The target was an outer membrane protein beta-barrel domain-containing protein from Acidobacteriota.

Target sequence: MRKFIGLGLLLGMFAVSAFAQEMATAPKAEIFGGYQYTRFDGGTNANGWNGAVTGNLNNWFGIAGDFSGAYKSQNGVSFNNYTYTFGPVVSYRHNETFTPFAHFLAGGYRASASFSGVSGSTNGFAMMFGGGVDVKATRHVGVRAIQFDWLSLHSNGNSDNNNMRISTGLLLRY

Starting minibinder sequence: MKDYKMSSENYRLFMRAFNRAEEALASGDEEALRAAQREAVELLAAVPMDEFDGAREMAEDILEYIERKRNQ

Backbone model:
């Protein structure tokens, strides 16, 4: 825990101190929609959709909600994992075209399985740390070229900490 | 012997669901059978992801056995 707090403070200090006056103006809101691929702890692979809404409070800091669905079907068994996480986003806007960003998000998830018309689910706590690079296409449209996320899932006294997500897609900026 | 990649605790929970399914098959209680099947699928949804493949294999084997038994 102390390591991540220290890293976040260092990143925030750099973002505020050296570059605030020369940063491009942040959009007030951003909507991301795209594709995601997740490799879960133990090697299970799933893919699906990823969406997010970000409200930028200034040129480097925002609050986001991130949502995703990951799906896999094999031999009549269907698995899905929905995440819904919220938290801070920091963005480095010294280039009008390329915007690196990082986020730490926490919330919940629902994992579900089904077979032969029967389904079951569980809920748990999710944490996500990651970031990516956004590329401006027009005043109101961008591309999230790549987003990498480390995902931690906790349920029933167990922790799955070796989950990795990759996302890409389109941004709407207002 | 068949080794499912999962903890001993989760293996026990799947075996409990299987035993309940066997009891339901023996008694002809269709609602109890569906409840046992739901229990197995709920366990599959709840296992840690590093146990998911083992749990899926066990669930598949249990459900195949149930189908064979119903078709006798």
């Amino acid at each position: 825990m102390r390591k991540f707090i220290g890293l976040g403070l260092l990143l925030g200090m750099f973002a505020v101190s050296a570059f605030a006056q020369e940063m491009a103006t942040a959009p007030k809101a951003e909507i991301f929609g795209g594709y995601q691929y997740t490799r879960f702890d133990g090697g299970t692979n799933a893919n699906g959709w990823n969406g997010a809404v970000t409200g930028n409070l200034n040129n480097w800091f925002g609050i986001a909600g991130d949502f995703s669905g990951a799906y896999k079907s094999q031999n009549g068994v269907s698995f899905n994992n929905y995440t819904y996480t919220f938290g801070p986003v920091v963005s480095y806007r010294h280039n009008e075209t390329f915007t690196p960003f990082a986020h730490f998000l926490a919330g919940g998830y629902r994992a579900s399985a089904s077979f032969s018309g029967v389904s079951g689910s569980t809920n748990g706590f999710a944490m996500m740390f990651g970031g990516g690079v956004d590329v401006k296409a027009t005043r109101h449209v961008g591309v999230r070229a790549i987003q990498f996320d480390w995902l931690s899932l906790h349920s029933n006294g167990n922790s799955d900490n070796n989950n990795m997500r990759i996302s890409t897609g389109l941004l709407l900026r207002y | 012997m068949k080794d499912y990649k999962m903890s001993s605790e989760n293996y026990r929970l799947f075996m409990r669901a299987f035993n309940r399914a066997e009891e339901a098959l023996a008694s002809g209680d269709e609602e109890a059978l569906r409840a046992a099947q739901r229990e197995a699928v709920e366990l599959l949804a709840a296992v840690p992801m590093d146990e998911f493949d083992g749990a899926r294999e066990m669930a598949e084997d249990i459900l195949e056995y149930i189908e064979r038994k119903r078709n006798q």

All structures and all effects on binding described here were computed, and none was measured.

The first step changed binder proline 48 to isoleucine. Following this mutation, the binder was predicted to bind the target far less tightly. Pro48 lay in the loop between the binder's second and third helices and rested against target Asn158, whereas the isoleucine variant could not be placed on the target with confidence. Proline restricts the backbone, so it may have held the loop in a shape that presented both helices to the target. The starting design remained the running best.

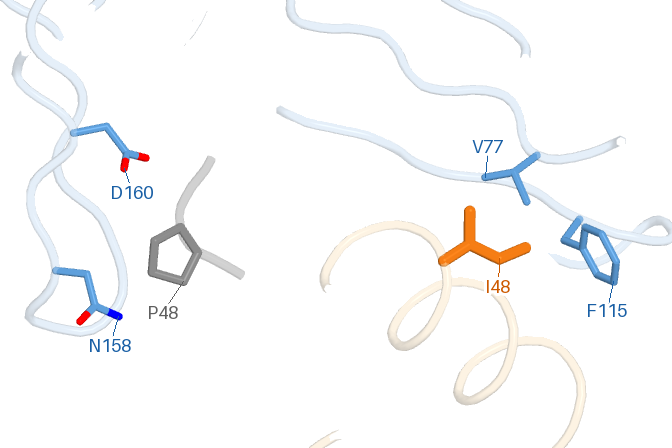
Proline 48 to isoleucine is laid onto the earlier design's pose, with the old side chain in gray, the new one in orange, and target Val77, Phe115, Asn158 and Asp160 in blue. Each close-up shows one of several predicted models, with close polar atoms joined by dashes; the discussion ignores those that don't recur across predictions.

The binder bearing valine 41 to methionine was predicted to stick to the target better than the running best. In the second helix, Val41 had packed against target Ala113, Ser114, Val118 and Ser119. Methionine kept those contacts and also reached target Phe115, which suggested that a longer, flexible nonpolar side chain covered this patch more fully. Among other shifts, binder Leu63 met target Val118, and binder Ala46 gained a backbone hydrogen bond to target Asn158. Met41 was carried forward.

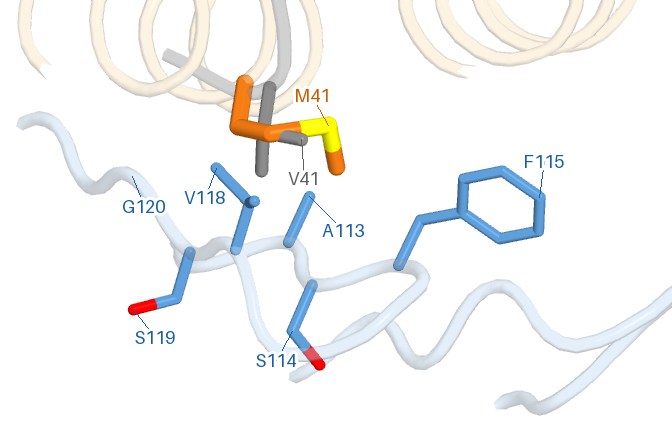
Valine 41 to methionine is shown with target Ala113, Ser114, Phe115, Val118 and Ser119.

When the binder carried alanine 46 to leucine, its predicted affinity fell sharply. Ala46, near the end of the second helix, had touched target Thr122 while making its backbone hydrogen bond to target Asn158. With leucine, no reliable bound arrangement emerged. The helix probably approached the target too closely here to accommodate a large branched side chain, and alanine was kept.

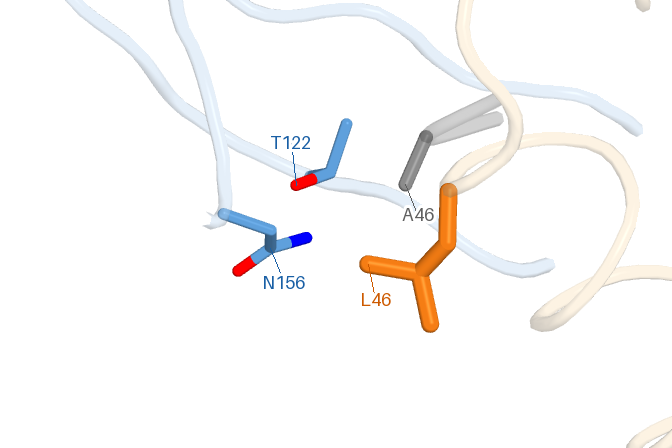
Alanine 46 to leucine is shown with target Thr122 and Asn156.

Glutamate 42 to asparagine, when placed in the running best, left predicted binding about where it was. Glu42, in the second helix, had lain against target Gly120. Asparagine preserved that contact and added a hydrogen bond to the backbone of target Ser121. A new hydrogen bond often only replaces one made with water, which could explain the lack of benefit. The mutation was not retained.

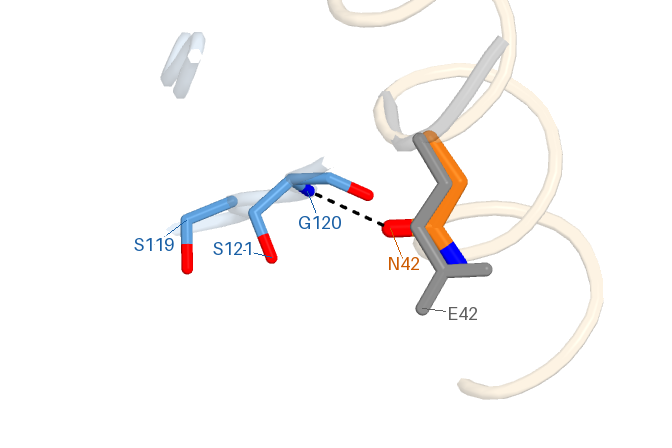
Glutamate 42 to asparagine is shown with target Ser119, Gly120 and Ser121.

The alanine 45 to glutamine mutation greatly reduced the computed affinity. From the second helix, Ala45 had nestled against Ser112 and Ser121 in the target's strands, but the position of the glutamine variant on the target was uncertain. A space suited to a methyl group seemed unable to accept a long polar side chain. The running best kept Ala45.

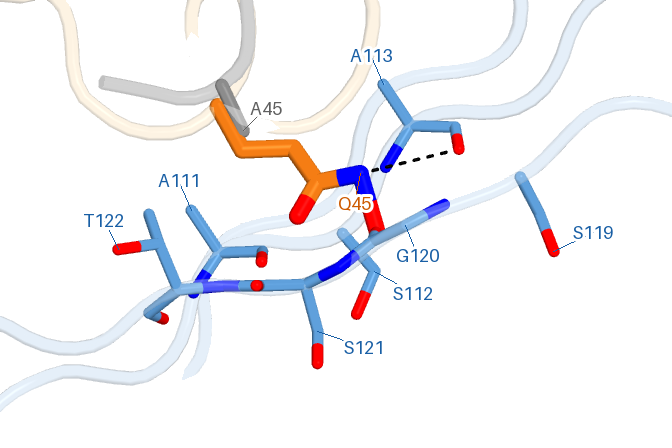
Alanine 45 to glutamine is shown among target residues including Ser112, Ala113, Ser121 and Thr122.

Given methionine 41 to serine, binding was expected to be diminished. Serine formed hydrogen bonds to the backbone of target Phe115 and Val118 and still touched Ser119, but it gave up methionine's packing against Ala113, Ser114, Phe115 and Val118. The backbone hydrogen bond from binder Ala46 to target Asn158 also disappeared. The new polar contacts apparently did not repay the loss of nonpolar packing, so Met41 stayed.

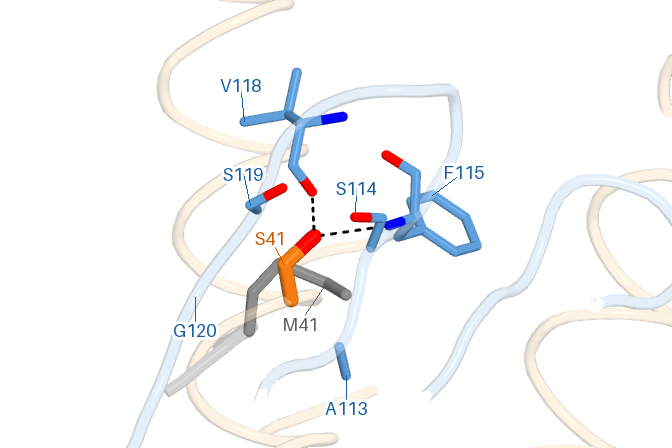
Methionine 41 to serine is shown with target Ala113, Ser114, Phe115, Val118 and Ser119.

Following the mutation of aspartate 53 to proline, the binder was predicted to hold the target much less tightly. Asp53 had only grazed target Thr44 and Gln74, yet its replacement left no convincing model of the complex. Such light contacts hardly explained the loss. The likelier cause lay within the binder's third helix, because proline lacks the amide hydrogen needed for regular helical hydrogen bonding and could have displaced neighboring interface residues. Aspartate was retained.

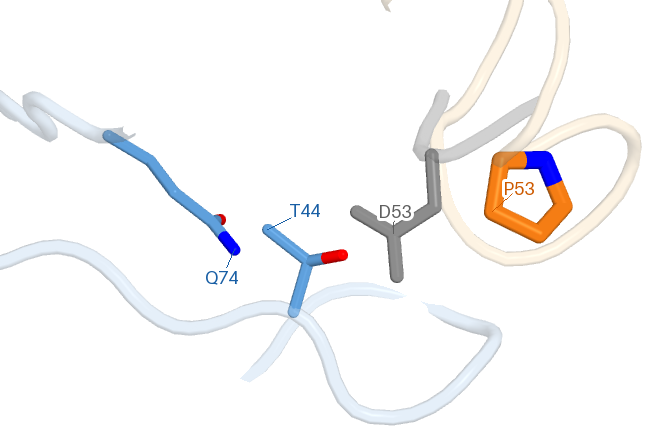
Aspartate 53 to proline is laid onto the earlier design's pose beside target Thr44 and Gln74.

The next step changed glutamate 42 to phenylalanine, and this binder was modelled as adhering better than the running best. The residue's packing moved from target Gly120 to Ser121. Elsewhere, binder Phe52 gained contact with target Thr44 and binder Met49 with target Asp41, although binder Arg56 lost its packing on target Val77. Since asparagine had removed the same negative charge without benefit, the gain plausibly came from the aromatic ring or the adjustments that accompanied it. Phe42 joined Met41 in the running best.

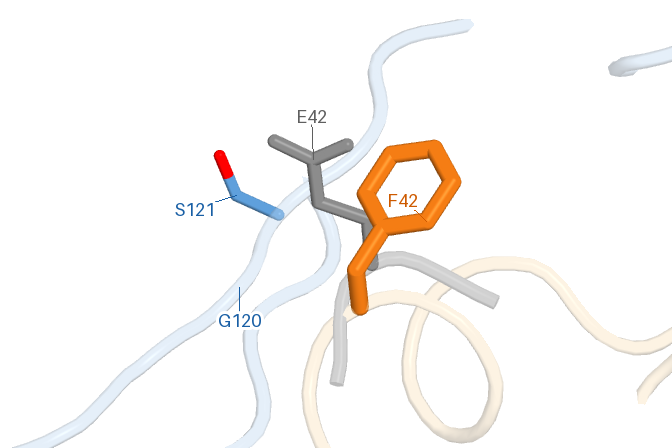
Glutamate 42 to phenylalanine is shown with target Gly120 and Ser121.

When the binder carried phenylalanine 52 to lysine, its computed affinity dropped steeply. Phe52, in the third helix, had pressed against target Thr44 and Phe79, and the lysine variant yielded no trustworthy placement. Lysine could not supply a ring to meet Phe79, and burying its charge there would probably have been costly. Phe52 remained in place.

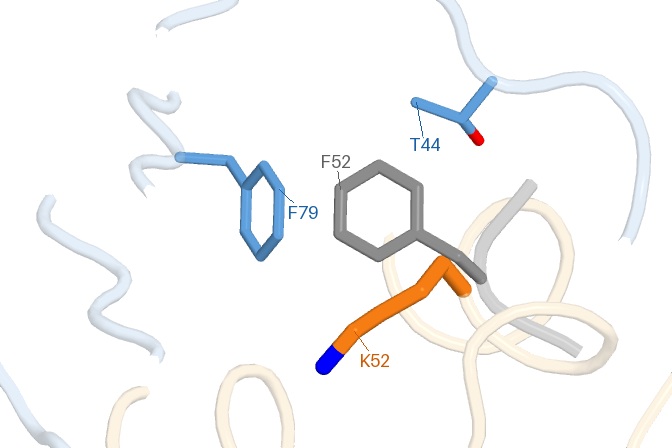
Phenylalanine 52 to lysine is shown with target Thr44 and Phe79.

Aspartate 50 to serine, introduced into the running best, shifted predicted binding favorably. Near the start of the third helix, Asp50 had made a hydrogen bond from its own backbone to that of target Asp41, while its negative charge sat close to both Asp41 and Asp160 of the target. Serine kept the hydrogen bond and the packing on Asp41 without that charge. Relief of repulsion was the simplest explanation, and Ser50 was carried forward.

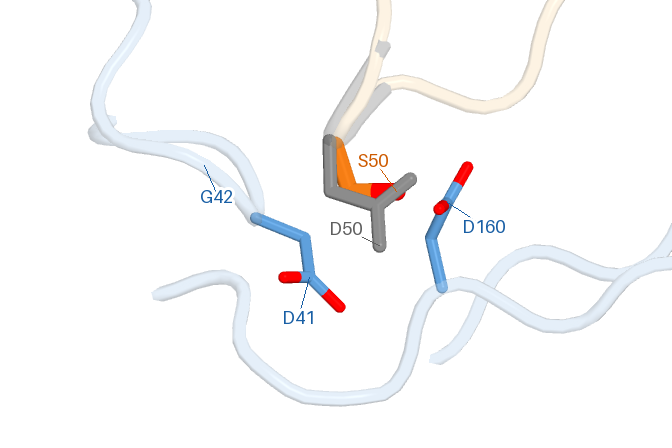
Aspartate 50 to serine is shown with target Asp41, Gly42 and Asp160.

The alanine 40 to leucine mutation enhanced the modelled affinity. Neither residue made a consistent contact with the target from this position in the second helix, so the contacts did not account for the result. Leucine may have improved packing within the binder and steadied the helix that carried Met41, but this was conjecture. Leu40 was added to the running best.

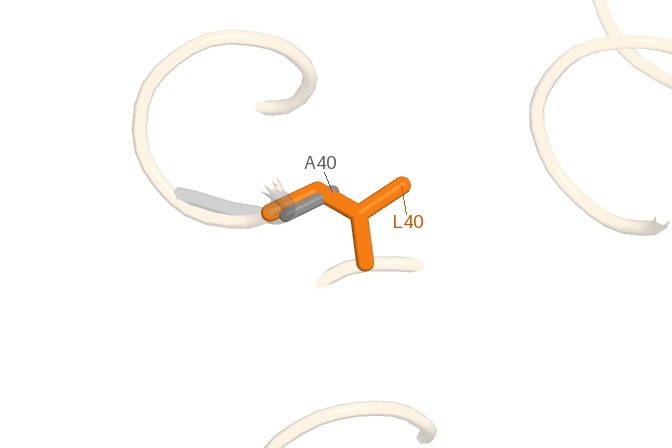
Alanine 40 to leucine is shown with no target residue near enough to be drawn.

Given alanine 45 to glycine, binding was expected to be greatly weakened. Alanine's packing against target Ser112 and Ser121 was lost, and glycine merely brushed target Ala111, Ala113 and Thr122. Removing the methyl group probably left a gap and may also have loosened the helix. Together with the glutamine result, this suggested a closely fitted site that tolerated neither a much larger side chain nor the absence of one. Ala45 was again kept.

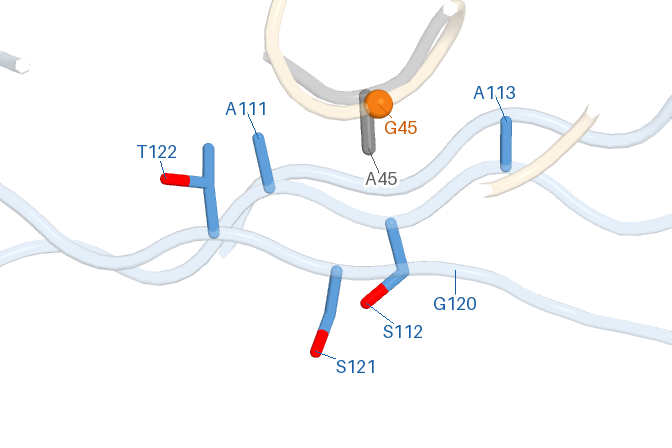
Alanine 45 to glycine is shown with target Ala111, Ser112, Ala113, Ser121 and Thr122.

Following the change of aspartate 53 to asparagine, the binder was predicted to bind about as tightly as the running best. By this step Asp53 formed a hydrogen bond to target Thr44. Asparagine maintained it and added another to the backbone of target Gly42. The negative charge thus appeared dispensable, consistent with proline having acted through the helix backbone. As at position 42, an extra hydrogen bond brought no clear gain, and Asp53 stayed.

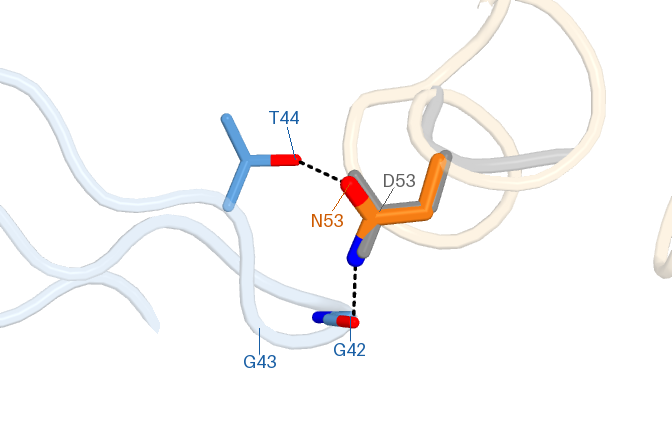
Aspartate 53 to asparagine is shown with target Gly42, Gly43 and Thr44.

The binder bearing methionine 41 to valine, a return to the starting residue, was predicted to stick far worse than the running best. Valine touched target Phe115, Val118 and Ser119 but lost Ala113 and Ser114. In the starting design it had missed Phe115 instead, so in both settings it seemed too short to span the whole patch. The penalty exceeded that for serine, but the two mutations were made in different backgrounds and could not be ranked directly. Met41 was retained.

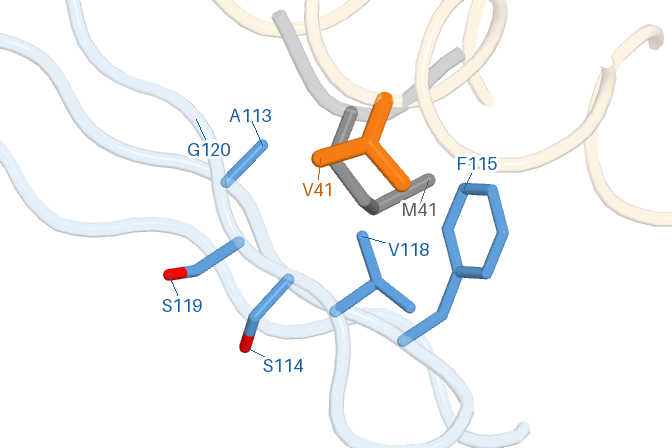
Methionine 41 to valine is shown with target Ala113, Ser114, Phe115, Val118 and Ser119.

When the binder carried leucine 63 to valine, its predicted affinity fell. Both residues packed against target Phe115 from the third helix, so no lost contact explained the decline. The shorter valine may have met the ring less snugly, and its branching next to the backbone is generally less favorable in a helix. Leu63 was kept.

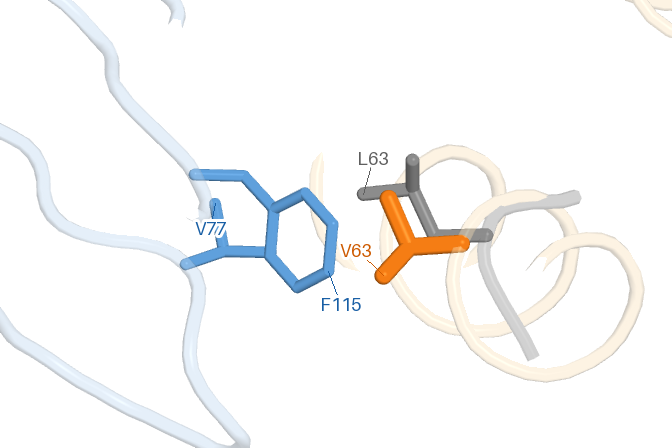
Leucine 63 to valine is shown with target Val77 and Phe115.

The best design overall combined alanine 40 to leucine, valine 41 to methionine, glutamate 42 to phenylalanine and aspartate 50 to serine. It ranked far above the starting design in predicted binding, and its interface was modelled with confidence.

Final sequence: MKDYKMSSENYRLFMRAFNRAEEALASGDEEALRAAQRELMFLLAAVPMSEFDGAREMAEDILEYIERKRNQ

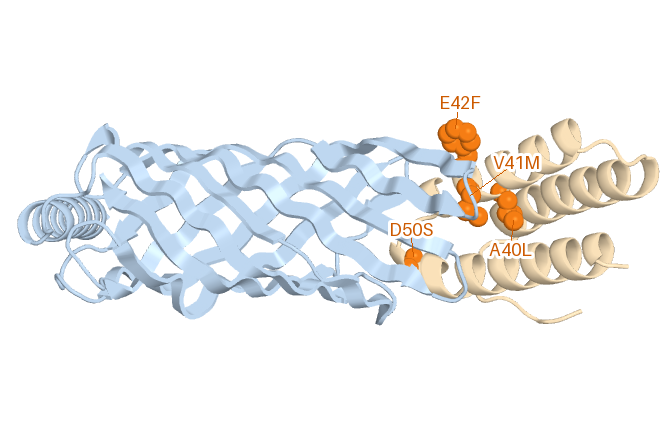
The whole final complex is shown with the target in pale blue, the binder in pale orange, and the side chains that differ from the start as orange spheres.

Against this target, the predictions favored close, largely nonpolar packing from the binder's second and third helices. They favored a long, flexible methionine at position 41 to span target Ala113, Ser114, Phe115, Val118 and Ser119, with binder Leu63 also meeting Phe115 and an aromatic Phe52 lying against target Thr44 and Phe79. Alanine was preferred at positions 45 and 46, where space appeared tight, and proline at loop position 48. A neutral serine at 50 suited the neighborhood of target Asp41 and Asp160, while either aspartate or asparagine at 53 could form a hydrogen bond with target Thr44. Leu40 and Phe42 were also favored, perhaps indirectly, since neither was among the final design's steady contacts.

Other binder residues shared in the final interface but were never varied, so their preferences remained untested. Met49 packed against target Phe40, Asp41, Thr44, Phe79 and Asp160, Leu44 touched target Ala113, and Arg34 touched target Val118. Arg56 and Glu60 formed hydrogen bonds to target Gln74 and Asn75, respectively.

The predictions disfavored shorter side chains at binder positions 41 and 63, bulk at 45 or 46, glycine at 45, isoleucine at 48, negative charge at 50, lysine at 52 and proline at 53. Added hydrogen bonds earned no clear advantage, and at position 41 they were a poor exchange for nonpolar packing.